Cys15 is the residue to find first on this target: it sits beside Pro16 in an exposed loop, and in TusA proteins this conserved cysteine carries sulfur for transfer to partner proteins. The target is the sulfurtransferase TusA from Alphaproteobacteria. Around Cys15 lie a greasy loop (Leu11 to Leu14), a helix starting near Leu17, and a second patch where Pro42, Ala43, Ile45 and Val46 sit among the acids Asp41, Asp47 and Glu54.

The binder is an antibody Fv. Its heavy chain covers the second patch and much of the helix, and its light chain covers the loop. Residues are numbered sequentially along each chain. All structures and outcomes here come from a structural model; they are plausible predictions, and none has been checked by experiment.

Target sequence: MTQEAETLDALGLLCPLPVLKARKRLKAMPAGSLLRVLADDPAAIVDVPHFCSESGHELIGMEEAADHHVYLIRKNGGT

Starting antibody, the first template: VH: QVQLQQSGPELVRPGVSVKISCKGSGYTFTDSYIHWVKQSHAESLEWIGVIVPPGGVTNYNQKFKDKATMTVDISSSTAYLELARLTSEDSAIYYCARREHYEIPLDYWGQGTLVTVSS VL: DIVMTQTPKFLLVSAGDKVTITCKASQSVEDALTWYQQKPGQSPKLLIYYSSDRYTGVPDRFTGSGYGTDFTFTISTVQAEDLAVYFCQQSFRSPATFGGGTKVEIK

Structure prediction before any mutation:
Amino acid sequence: MTQEAETLDALGLLCPLPVLKARKRLKAMPAGSLLRVLADDPAAIVDVPHFCSESGHELIGMEEAADHHVYLIRKNGGT
Amino acid sequence: QVQLQQSGPELVRPGVSVKISCKGSGYTFTDSYIHWVKQSHAESLEWIGVIVPPGGVTNYNQKFKDKATMTVDISSSTAYLELARLTSEDSAIYYCARREHYEIPLDYWGQGTLVTVSS
Amino acid sequence: DIVMTQTPKFLLVSAGDKVTITCKASQSVEDALTWYQQKPGQSPKLLIYYSSDRYTGVPDRFTGSGYGTDFTFTISTVQAEDLAVYFCQQSFRSPATFGGGTKVEIK
């Protein structure tokens, strides 16, 4: 069954803070687990995919809500 | 070395627009955020906003949303700040500054562009 | 907007004196607090970020501390070259806001 995602509420935070907080949270998470990031700074649209590409974490999806985005990230199996 | 070179001073009449440039060199332009800061007096700094060069995505201080427009040209590694319908209250020094990705805030600043609005 | 109240506005000191500058945020900014130095005729220069981390090449006489709303910047033994205006800035929430600055003059 799909593991429930841990949620990081980064609404109202300036970039790059959503990514900095996501990086810190992911570091403590088991490989393969999921992190859901809520962010409303429009720069996160570019910032989060770039972070996932550099770190090797998988960006599963980006969901648009009314006033923010939800980024679903899978912790990579490496370190 | 990292350098942000801004365009020269502007002396303009009220009601016109100006466009300030900020050329980055010595680093990968798309690996940074470009911030713009207004300095009205020696002790008055205001954040205008940030632009992310890939995609040109912006986050404005709402105070400046109807005054300022930030853009980038990746091919020339240049960020721009356009100020519209200038008044004497827009007279200031305008700085660009970079933030390298996730690490260090505003570590390199341009030399500033003086904008003087006079009748 | 988060208001940054910076005190004092002005200091006249002698070389070798300790300088203490404070910034108080109207609501928590956690550790997203930066200190800049602006010497006469120059652009601001990064000294301390994330409340207490010293930027590369910044002398160890410059220190910062604090978390949440109350932040302190210290020059342990001020030197003539430290004549400048010092600013704090929060970058926790939009809009990023600066303190009102502290002008430090050395006799």
């Amino acid at each position: 069954m799909t593991q429930e995602a841990e949620t990081l509420d980064a609404l109202g935070l300036l970039c790059p803070l959503p990514v900095l907080k996501a990086r810190k949270r992911l570091k403590a998470m088991p490989a393969g687990s999921l992190l859901r990031v809520l962010a409303d700074d429009p720069a996160a649209i570019v910032d989060v995919p770039h972070f996932c590409s550099e770190s090797g974490h998988e960006l599963i999806g980006m969901e648009e809500a009314a006033d923010h985005h939800v980024y679903l990230i899978r912790k990579n199996g490496g370190t | 070395q990292v350098q942000l070179q801004q365009s020269g001073p502007e002396l303009v009449r009220p009601g016109v627009s100006v466009k300030i440039s900020c050329k980055g060199s010595g680093y990968t332009f798309t690996d940074s955020y470009i911030h713009w800061v207004k300095q009205s007096h020696a002790e008055s700094l205001e954040w205008i906003g940030v632009i992310v060069p890939p995609g040109g995505v912006t986050n404005y201080n709402q105070k400046f949303k109807d005054k300022a427009t930030m853009t980038v040209d990746i091919s020339s590694s240049t960020a721009y700040l356009e100020l519209a319908r200038l008044t004497s209250e827009d007279s200031a020094i305008y700085y660009c500054a970079r933030r390298e990705h996730y690490e260090i805030p505003l570590d390199y600043w341009g030399q500033g562009t003086l904008v003087t609005v006079s009748s | 907007d988060i208001v940054m109240t910076q005190t004092p506005k002005f200091l006249l000191v002698s070389a070798g004196d300790k300088v203490t500058i404070t910034c108080k945020a109207s609501q928590s900014v956690e550790d997203a607090l930066t200190w800049y130095q602006q010497k006469p005729g120059q652009s601001p220069k990064l000294l301390i970020y994330y409340s207490s981390d010293r930027y590369t090449g910044v002398p160890d006489r410059f220190t910062g501390s604090g978390y949440g709303t109350d932040f302190t910047f210290t020059i342990s033994t001020v030197q003539a070259e430290d004549l400048a205006v010092y600013f704090c800035q929060q970058s926790f929430r939009s809009p990023a806001t600066f303190g009102g600055g502290t002008k430090v003059e050395i006799k």

Each step changes the current template, and two mutations made together share one outcome.

## Step 1: light Arg93 and Ala96

Light Arg93 to Lys is paired with light Ala96 to Glu, both in CDR-L3. In the template, Arg93 hydrogen-bonds to the backbone of the target's Leu11 and Gly12 and rests against Gly12 and Leu13. Ala96 only grazes Leu14.

The pair is predicted to impair binding, so the template stays. Lys93 keeps only Gly12, while Glu96 now leans on Leu14. A likely reason is that lysine does not replace arginine's hydrogen bonds here.

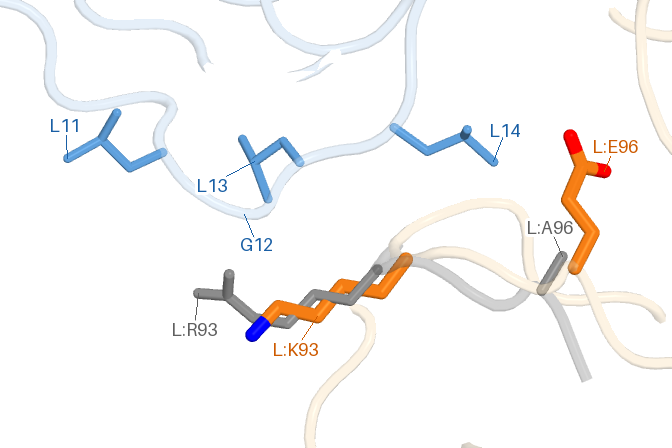
Light Arg93 to Lys and Ala96 to Glu near target Leu11, Gly12, Leu13 and Leu14, with old side chains gray, new ones orange and target residues blue. In every panel, a dashed line is a polar contact in that particular model; the discussion ignores those that don't recur across predictions.

## Step 2: light Ser94 and Ala96

Light Ser94 to Asn comes with light Ala96 to Leu. Ser94 sits against the target's Leu14, which Ala96 just reaches.

This step, too, is predicted to impair binding, and the template is kept. The two positions swap roles: Leu96 now covers Leu14 and Asn94 hardly meets it. On the heavy chain, Val52 loses Val46 and His101 loses its packing against His50. Why a leucine against a leucine does not help is not clear from the contacts.

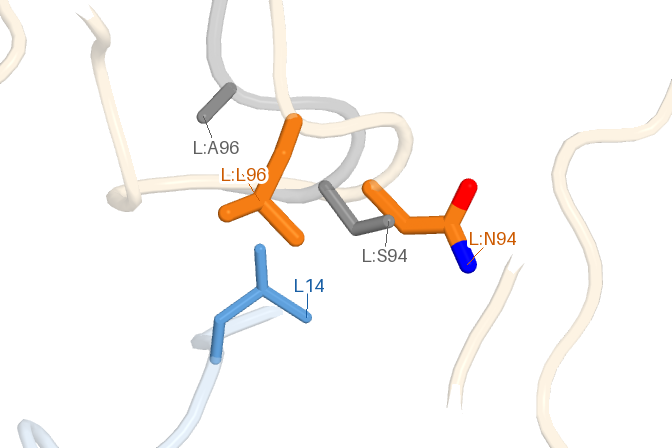
Light Ser94 to Asn and Ala96 to Leu beside target Leu14.

## Step 3: heavy Tyr33 and His101

Heavy Tyr33 to Arg, in CDR-H1, is joined by heavy His101 to Arg, in CDR-H3. Tyr33 hydrogen-bonds to the target's Asp47; His101 hydrogen-bonds to His50 and packs against it.

Together they are predicted to improve binding, and both enter the template. Arg33 forms a salt bridge with Asp47. Arg101 keeps its contacts with His50 and adds a salt bridge with Glu54, while the binder's own Arg99 also pairs with Asp47. Positive charge facing these acids probably accounts for the gain, though the pair cannot be split.

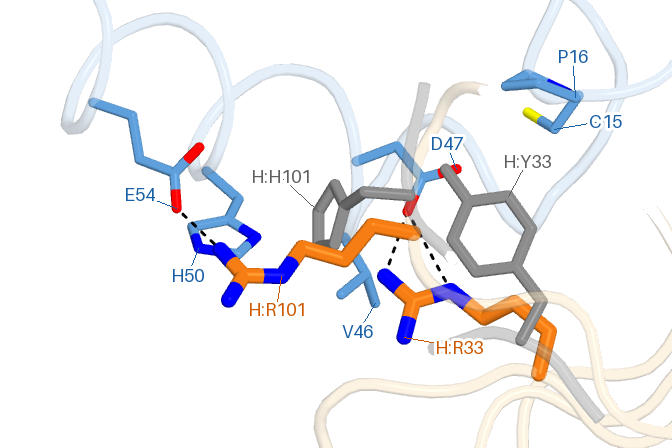
Heavy Tyr33 to Arg and His101 to Arg, with target Asp47, His50 and Glu54 among the residues drawn.

## Step 4: heavy Val57 and Glu103

Heavy Val57 to Tyr, in CDR-H2, is combined with heavy Glu103 to Ile, in CDR-H3. Val57 touches only the target's Pro42, and Glu103 holds a salt bridge with Arg23.

Binding is again predicted to improve, and the template takes on both mutations. Tyr57 spreads over Pro42, Ile45 and Val46. Ile103 gives up the salt bridge for a slight contact with Pro16, but its neighbor Ile104 now packs on Pro16 and Leu17. Arg99 trades Asp47 for a hydrogen bond to the backbone of Cys15. The larger greasy contact area likely outweighs the lost charge pair.

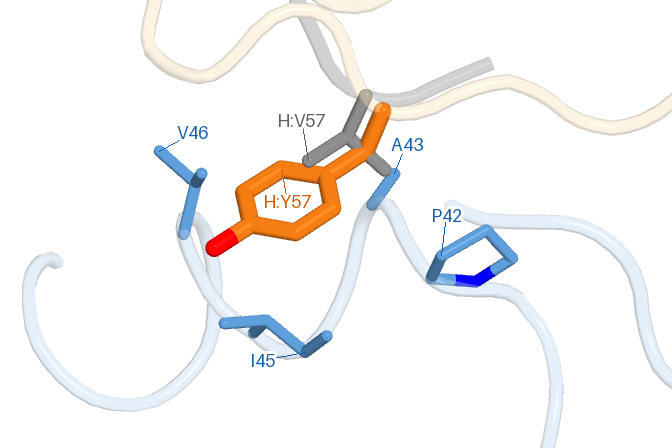
Heavy Val57 to Tyr over target Pro42, Ala43, Ile45 and Val46.

## Step 5: light Phe92 and Ser94

Light Phe92 to Ile and light Ser94 to Arg are tried next. Phe92 packs against the target's Leu13 and Leu17, and its backbone hydrogen-bonds with that of Leu14. Ser94 rests on Leu14.

The model predicts that the change impairs binding; the template is unchanged. Ile92 retains every listed contact of Phe92, and Arg94 still touches Leu14, so the contacts do not explain the loss.

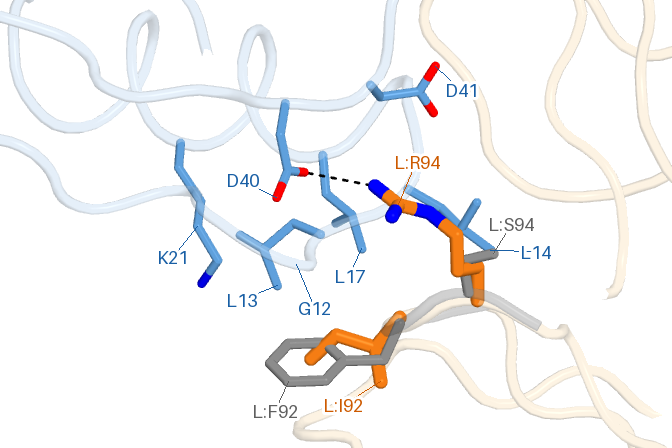
Light Phe92 to Ile and Ser94 to Arg, with target Leu13, Leu14 and Leu17 among the residues drawn.

## Step 6: heavy Arg33 and Ile104

Heavy Arg33 to Val removes the arginine that bridges to the target's Asp47. Heavy Ile104 to Ser alters the residue lying on Pro16 and Leu17.

The result is predicted to impair binding, and neither mutation is kept. Val33 finds Ala43 and Val46 instead, while Ser104 has no steady contact with the target. Losing a charge pair and a greasy contact at once is a reasonable explanation, but their shares are unknown.

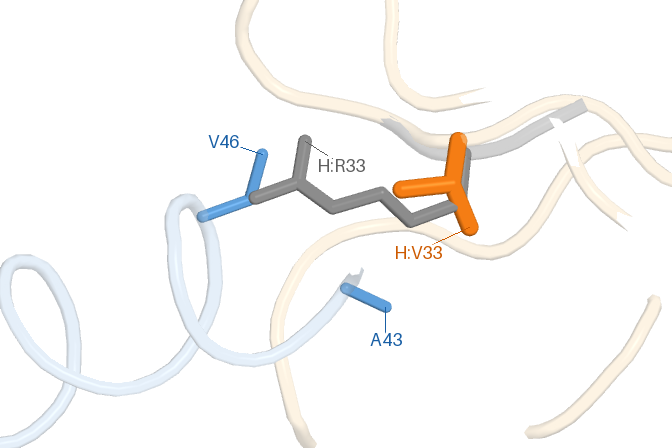
Heavy Arg33 to Val near target Ala43 and Val46, with the old binder laid onto the new pose.

## Step 7: light Ser91 and Ser94

Light Ser91 to Arg goes in with light Ser94 to Thr. Ser91 lies at the edge of the target's Leu14 and Leu17; Ser94 sits on Leu14.

Despite a new hydrogen bond from Arg91 to the backbone of Cys15, the pair is predicted to impair binding, and the template stands. Thr94 keeps Leu14, but heavy Asn59 loses its hydrogen bond to Asp41. Heavy Arg99 already serves Cys15, so a second positive charge there may be unwelcome.

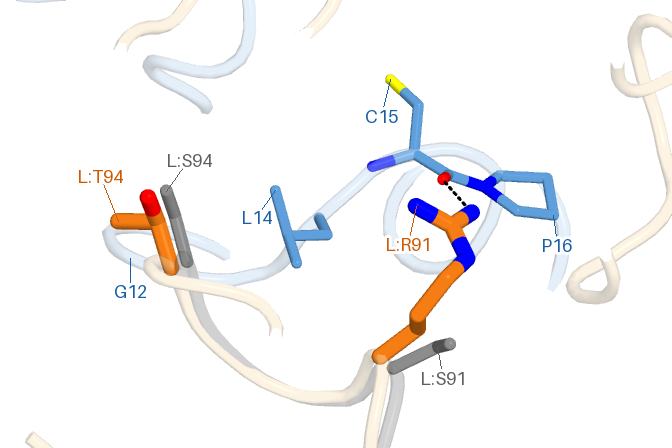
Light Ser91 to Arg and Ser94 to Thr around target Gly12, Leu14, Cys15 and Pro16.

## Step 8: heavy Tyr57 and Tyr102

Heavy Tyr57 to Val is coupled with heavy Tyr102 to Gly. Tyr57 covers the target's Pro42, Ile45 and Val46. Tyr102, in CDR-H3, packs among Val19, Asp47, His50 and Phe51 and hydrogen-bonds to the backbone of Phe51.

This is predicted to impair binding strongly, and the template is retained. Val57 reaches only Pro42, and Gly102 has little more than a brush with Pro16. Two aromatic side chains are lost together, which probably uncovers much of the site.

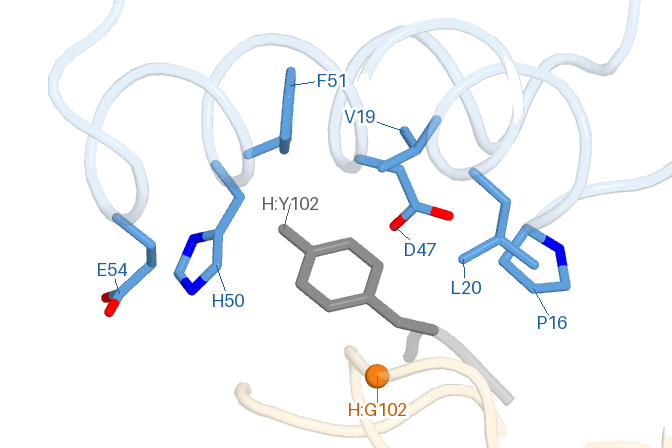
Heavy Tyr102 to Gly, with target Val19, His50 and Phe51 among the residues drawn.

## Step 9: heavy Ile103 and light Glu30

Heavy Ile103 to Phe is made with light Glu30 to Tyr, in CDR-L1. Ile103 lies at the margin of the target's Pro16, while Glu30 forms a salt bridge with Lys21.

Binding is predicted to be strongly impaired, and the template does not change. The model gives no trustworthy placement for this variant, so its new contacts cannot be read. Loss of the negative charge facing Lys21 may contribute.

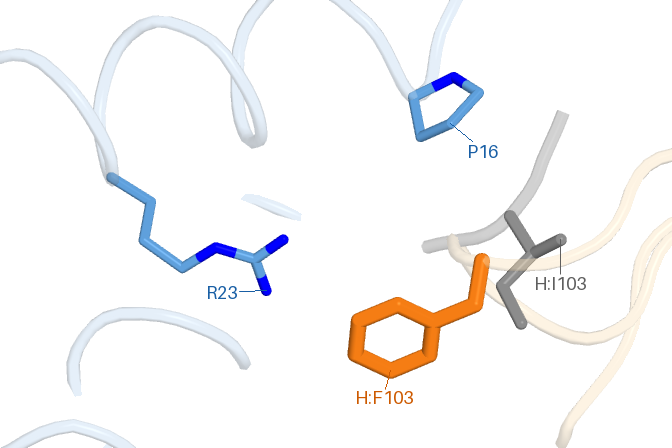
Heavy Ile103 to Phe near target Pro16 and Arg23, with the variant laid onto the earlier design's pose.

## Step 10: heavy Ile104 and light Ser94

Heavy Ile104 to Val shortens the side chain on the target's Pro16 and Leu17. Light Ser94 to Gly removes the one on Leu14.

The pair is predicted to impair binding, leaving the template as it was. Val104 loses steady contact, and Gly94 only skims Gly12 and Leu14. Arg99 returns to Asp47 but drops the backbone of Cys15. Valine may simply be too small at position 104.

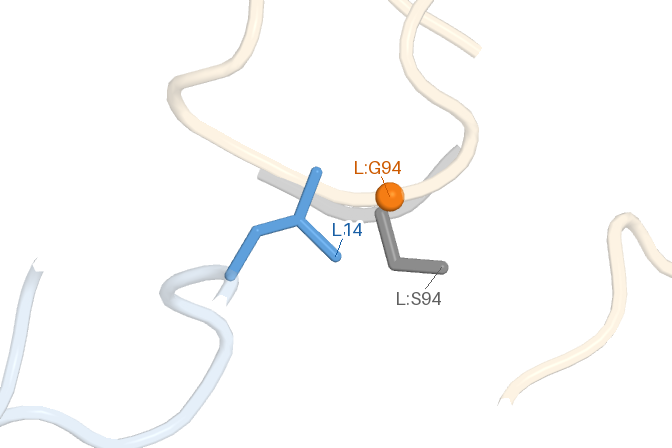
Light Ser94 to Gly beside target Leu14.

## Step 11: heavy Tyr102 and light Ser94

Heavy Tyr102 to Gly appears again, now with light Ser94 to Gly. The tyrosine still fills the space by the target's Val19, Asp47, His50 and Phe51, and Ser94 still touches Leu14.

A strong impairment of binding is predicted, and the template holds. Gly102 again leaves those residues, and Ile104 loses Pro16. With a different partner from step 8, the similar result points toward the missing tyrosine, without isolating it.

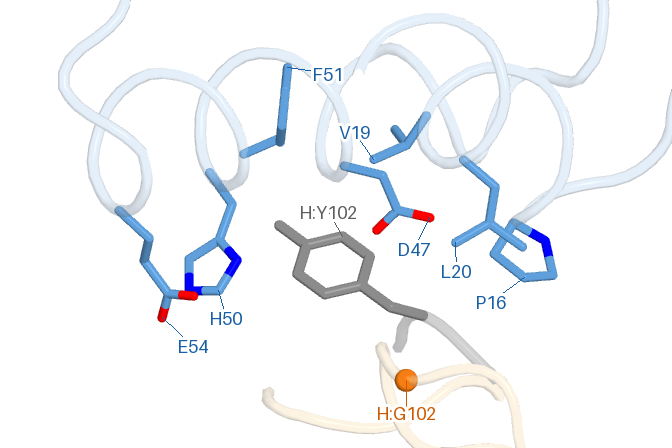
Heavy Tyr102 to Gly, with target Val19, Asp47, His50 and Phe51 among the residues drawn.

## Step 12: heavy Pro54 and Tyr57

Heavy Pro54 to Arg and heavy Tyr57 to Gly both fall in CDR-H2. Pro54 has a marginal contact with the target's Val46; Tyr57 spans Pro42, Ile45 and Val46.

The model predicts strongly impaired binding, so the template carries on. Arg54 settles on Val46, but Gly57 scarcely meets Pro42, and Asn59 loses its hydrogen bond to Asp41. Glycine has no side chain to cover the greasy patch, a likely part of the loss.

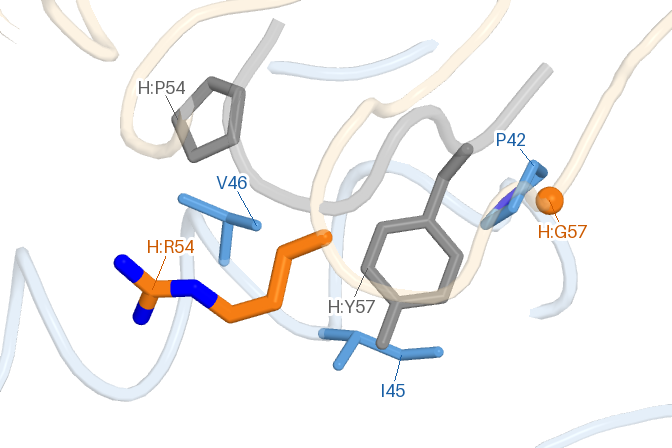
Heavy Pro54 to Arg and Tyr57 to Gly near target Pro42, Ile45 and Val46.

## Step 13: heavy Tyr57 and Ile103

Heavy Tyr57 to Val is paired with heavy Ile103 to Leu. As before, Tyr57 lies across the target's Pro42, Ile45 and Val46, and Ile103 is at the edge of Pro16.

Once more the pair is predicted to impair binding strongly, and the template remains. Val57 keeps only Pro42, and Leu103 shifts to a faint contact with Arg23. Tyr102 also loses its hydrogen bond to Phe51. The smaller side chain at 57 is the likelier culprit, since it gives up two target residues.

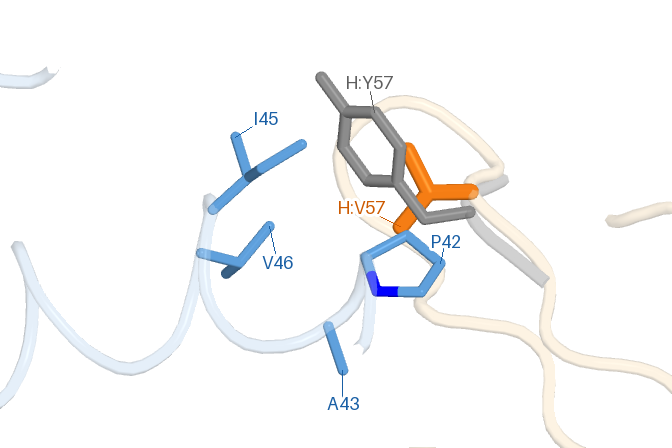
Heavy Tyr57 to Val over target Pro42, Ala43, Ile45 and Val46.

## Step 14: light Ala32 and Ser94

Light Ala32 to Val, in CDR-L1, accompanies light Ser94 to Gly. Ala32 is just within reach of the target's Leu17, and Ser94 packs on Leu14.

This combination is predicted to improve binding, and both mutations join the template. Val32 now sits firmly on Leu17, while the backbone of Gly94 hydrogen-bonds with that of Gly12. Valine's extra greasy surface suits Leu17, but the glycine may matter as much.

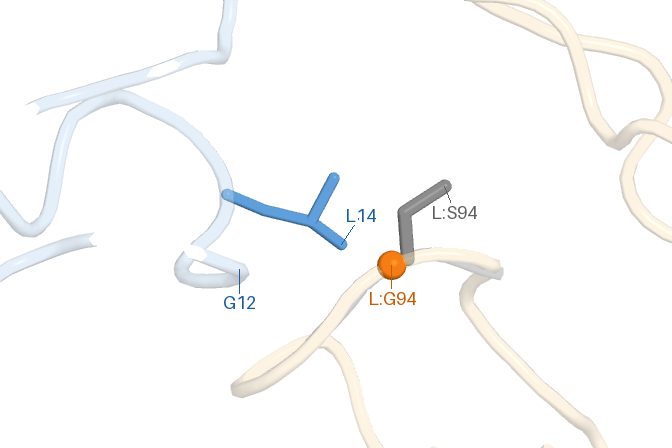
Light Ser94 to Gly near target Gly12 and Leu14.

## Step 15: heavy Ile103 and light Ala96

Heavy Ile103 to Glu restores the starting residue, alongside light Ala96 to Ser. Ile103 has a slight contact with the target's Pro16, and Ala96 with Leu14.

Binding is predicted to be impaired, and the template is kept. Glu103 regains its salt bridge with Arg23, and Ser96 stays at the edge of Leu14. Yet Ile104 loses Pro16 and Leu17, and Arg99 loses the backbone of Cys15. As in step 4, the charge pair seems worth less than the contacts that disappear with it.

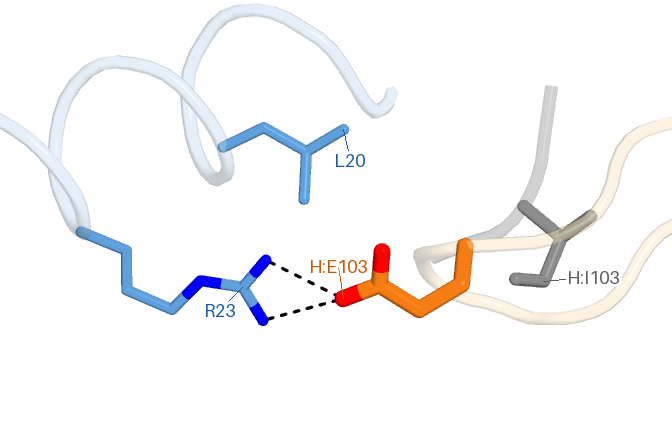
Heavy Ile103 to Glu near target Leu20 and Arg23.

## Step 16: heavy Thr30 and Arg99

Heavy Thr30 to Ala is tested with heavy Arg99 to Gln. Thr30 has no steady contact with the target, whereas Arg99 hydrogen-bonds to the backbone of Cys15.

Binding is predicted to stay about the same, and the template is not replaced. Gln99 merely skirts Cys15 and Pro16, and Arg101 loses its hydrogen bond to His50, but Tyr102 gains one to the backbone of Asp47. These changes may offset one another.

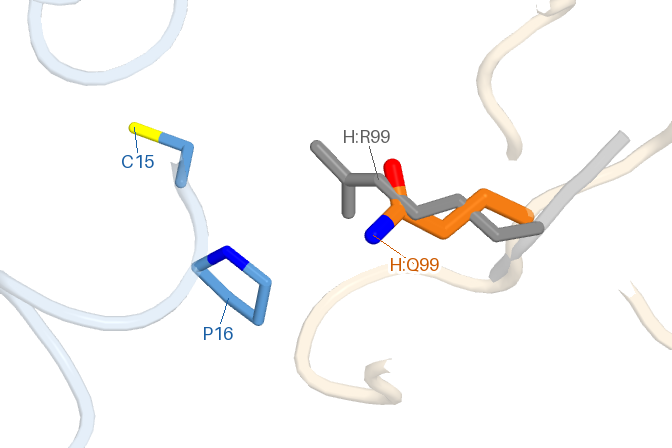
Heavy Arg99 to Gln beside target Cys15 and Pro16.

## Step 17: light Arg93 and Ala96

Light Arg93 to Thr is introduced with light Ala96 to Pro. Arg93 hydrogen-bonds to the backbone of the target's Leu11 and packs on Leu13; Ala96 grazes Leu14.

The pair is predicted to impair binding strongly, and the template survives intact. Thr93 hydrogen-bonds to the backbone of Gly12 instead, and Pro96 packs on Leu14. Gly94 loses its backbone hydrogen bond with Gly12, and heavy Asn59 loses Asp41. Threonine is probably too short to do arginine's work.

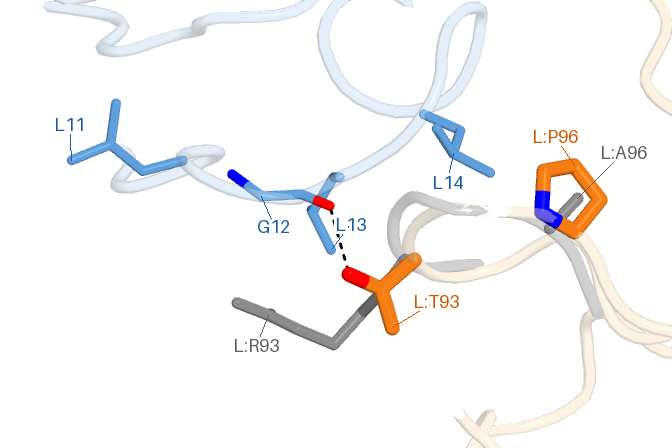
Light Arg93 to Thr and Ala96 to Pro around target Leu11, Gly12, Leu13 and Leu14.

## The final design

The best design is the template from step 14. It carries heavy Tyr33 to Arg, Val57 to Tyr, His101 to Arg and Glu103 to Ile, plus light Ala32 to Val and Ser94 to Gly. Compared with the start, it is predicted to improve binding by a large margin.

Final antibody: VH: QVQLQQSGPELVRPGVSVKISCKGSGYTFTDSRIHWVKQSHAESLEWIGVIVPPGGYTNYNQKFKDKATMTVDISSSTAYLELARLTSEDSAIYYCARRERYIIPLDYWGQGTLVTVSS VL: DIVMTQTPKFLLVSAGDKVTITCKASQSVEDVLTWYQQKPGQSPKLLIYYSSDRYTGVPDRFTGSGYGTDFTFTISTVQAEDLAVYFCQQSFRGPATFGGGTKVEIK

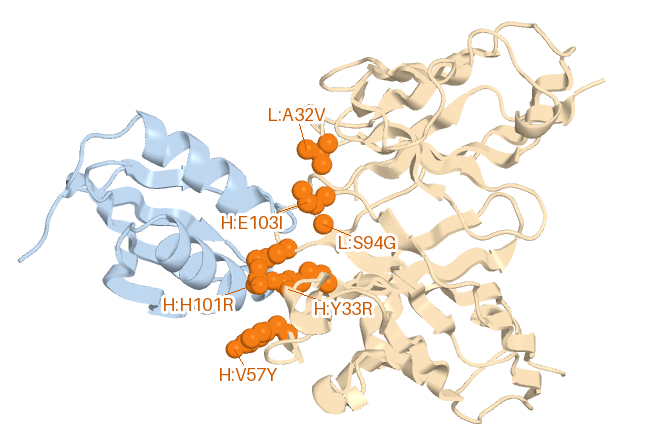
The whole final complex, with the target pale blue, the binder pale orange and the side chains that differ from the start as orange spheres.

## What this target wants from a binder

The predictions favor broad greasy and aromatic cover, with charge placed where the target has a partner for it. On the heavy chain, position 57 wants a tyrosine over Pro42, Ile45 and Val46; every smaller replacement comes with a strong loss, though always alongside another mutation. Position 102 likewise favors tyrosine, among Val19, His50 and Phe51. Position 104 favors isoleucine on Pro16 and Leu17, with serine and valine both appearing in weaker pairs.

Arginine at heavy 33 suits Asp47, and arginine at 101 suits His50; its bridge to Glu54 is absent from the final interface. Arginine at 99 looks replaceable. At 103, isoleucine is favored over glutamate, even though glutamate can pair with Arg23.

On the light chain, the predictions favor arginine at 93, phenylalanine at 92 and a small alanine at 96, where four substitutes all sit in losing pairs. Valine at 32 and glycine at 94 succeed together, but glycine also appears in two losing pairs, so its own value is open. Glu30 opposite Lys21 is best left alone. What to avoid is trimming the large side chains over the greasy patches, or trading them for an isolated salt bridge.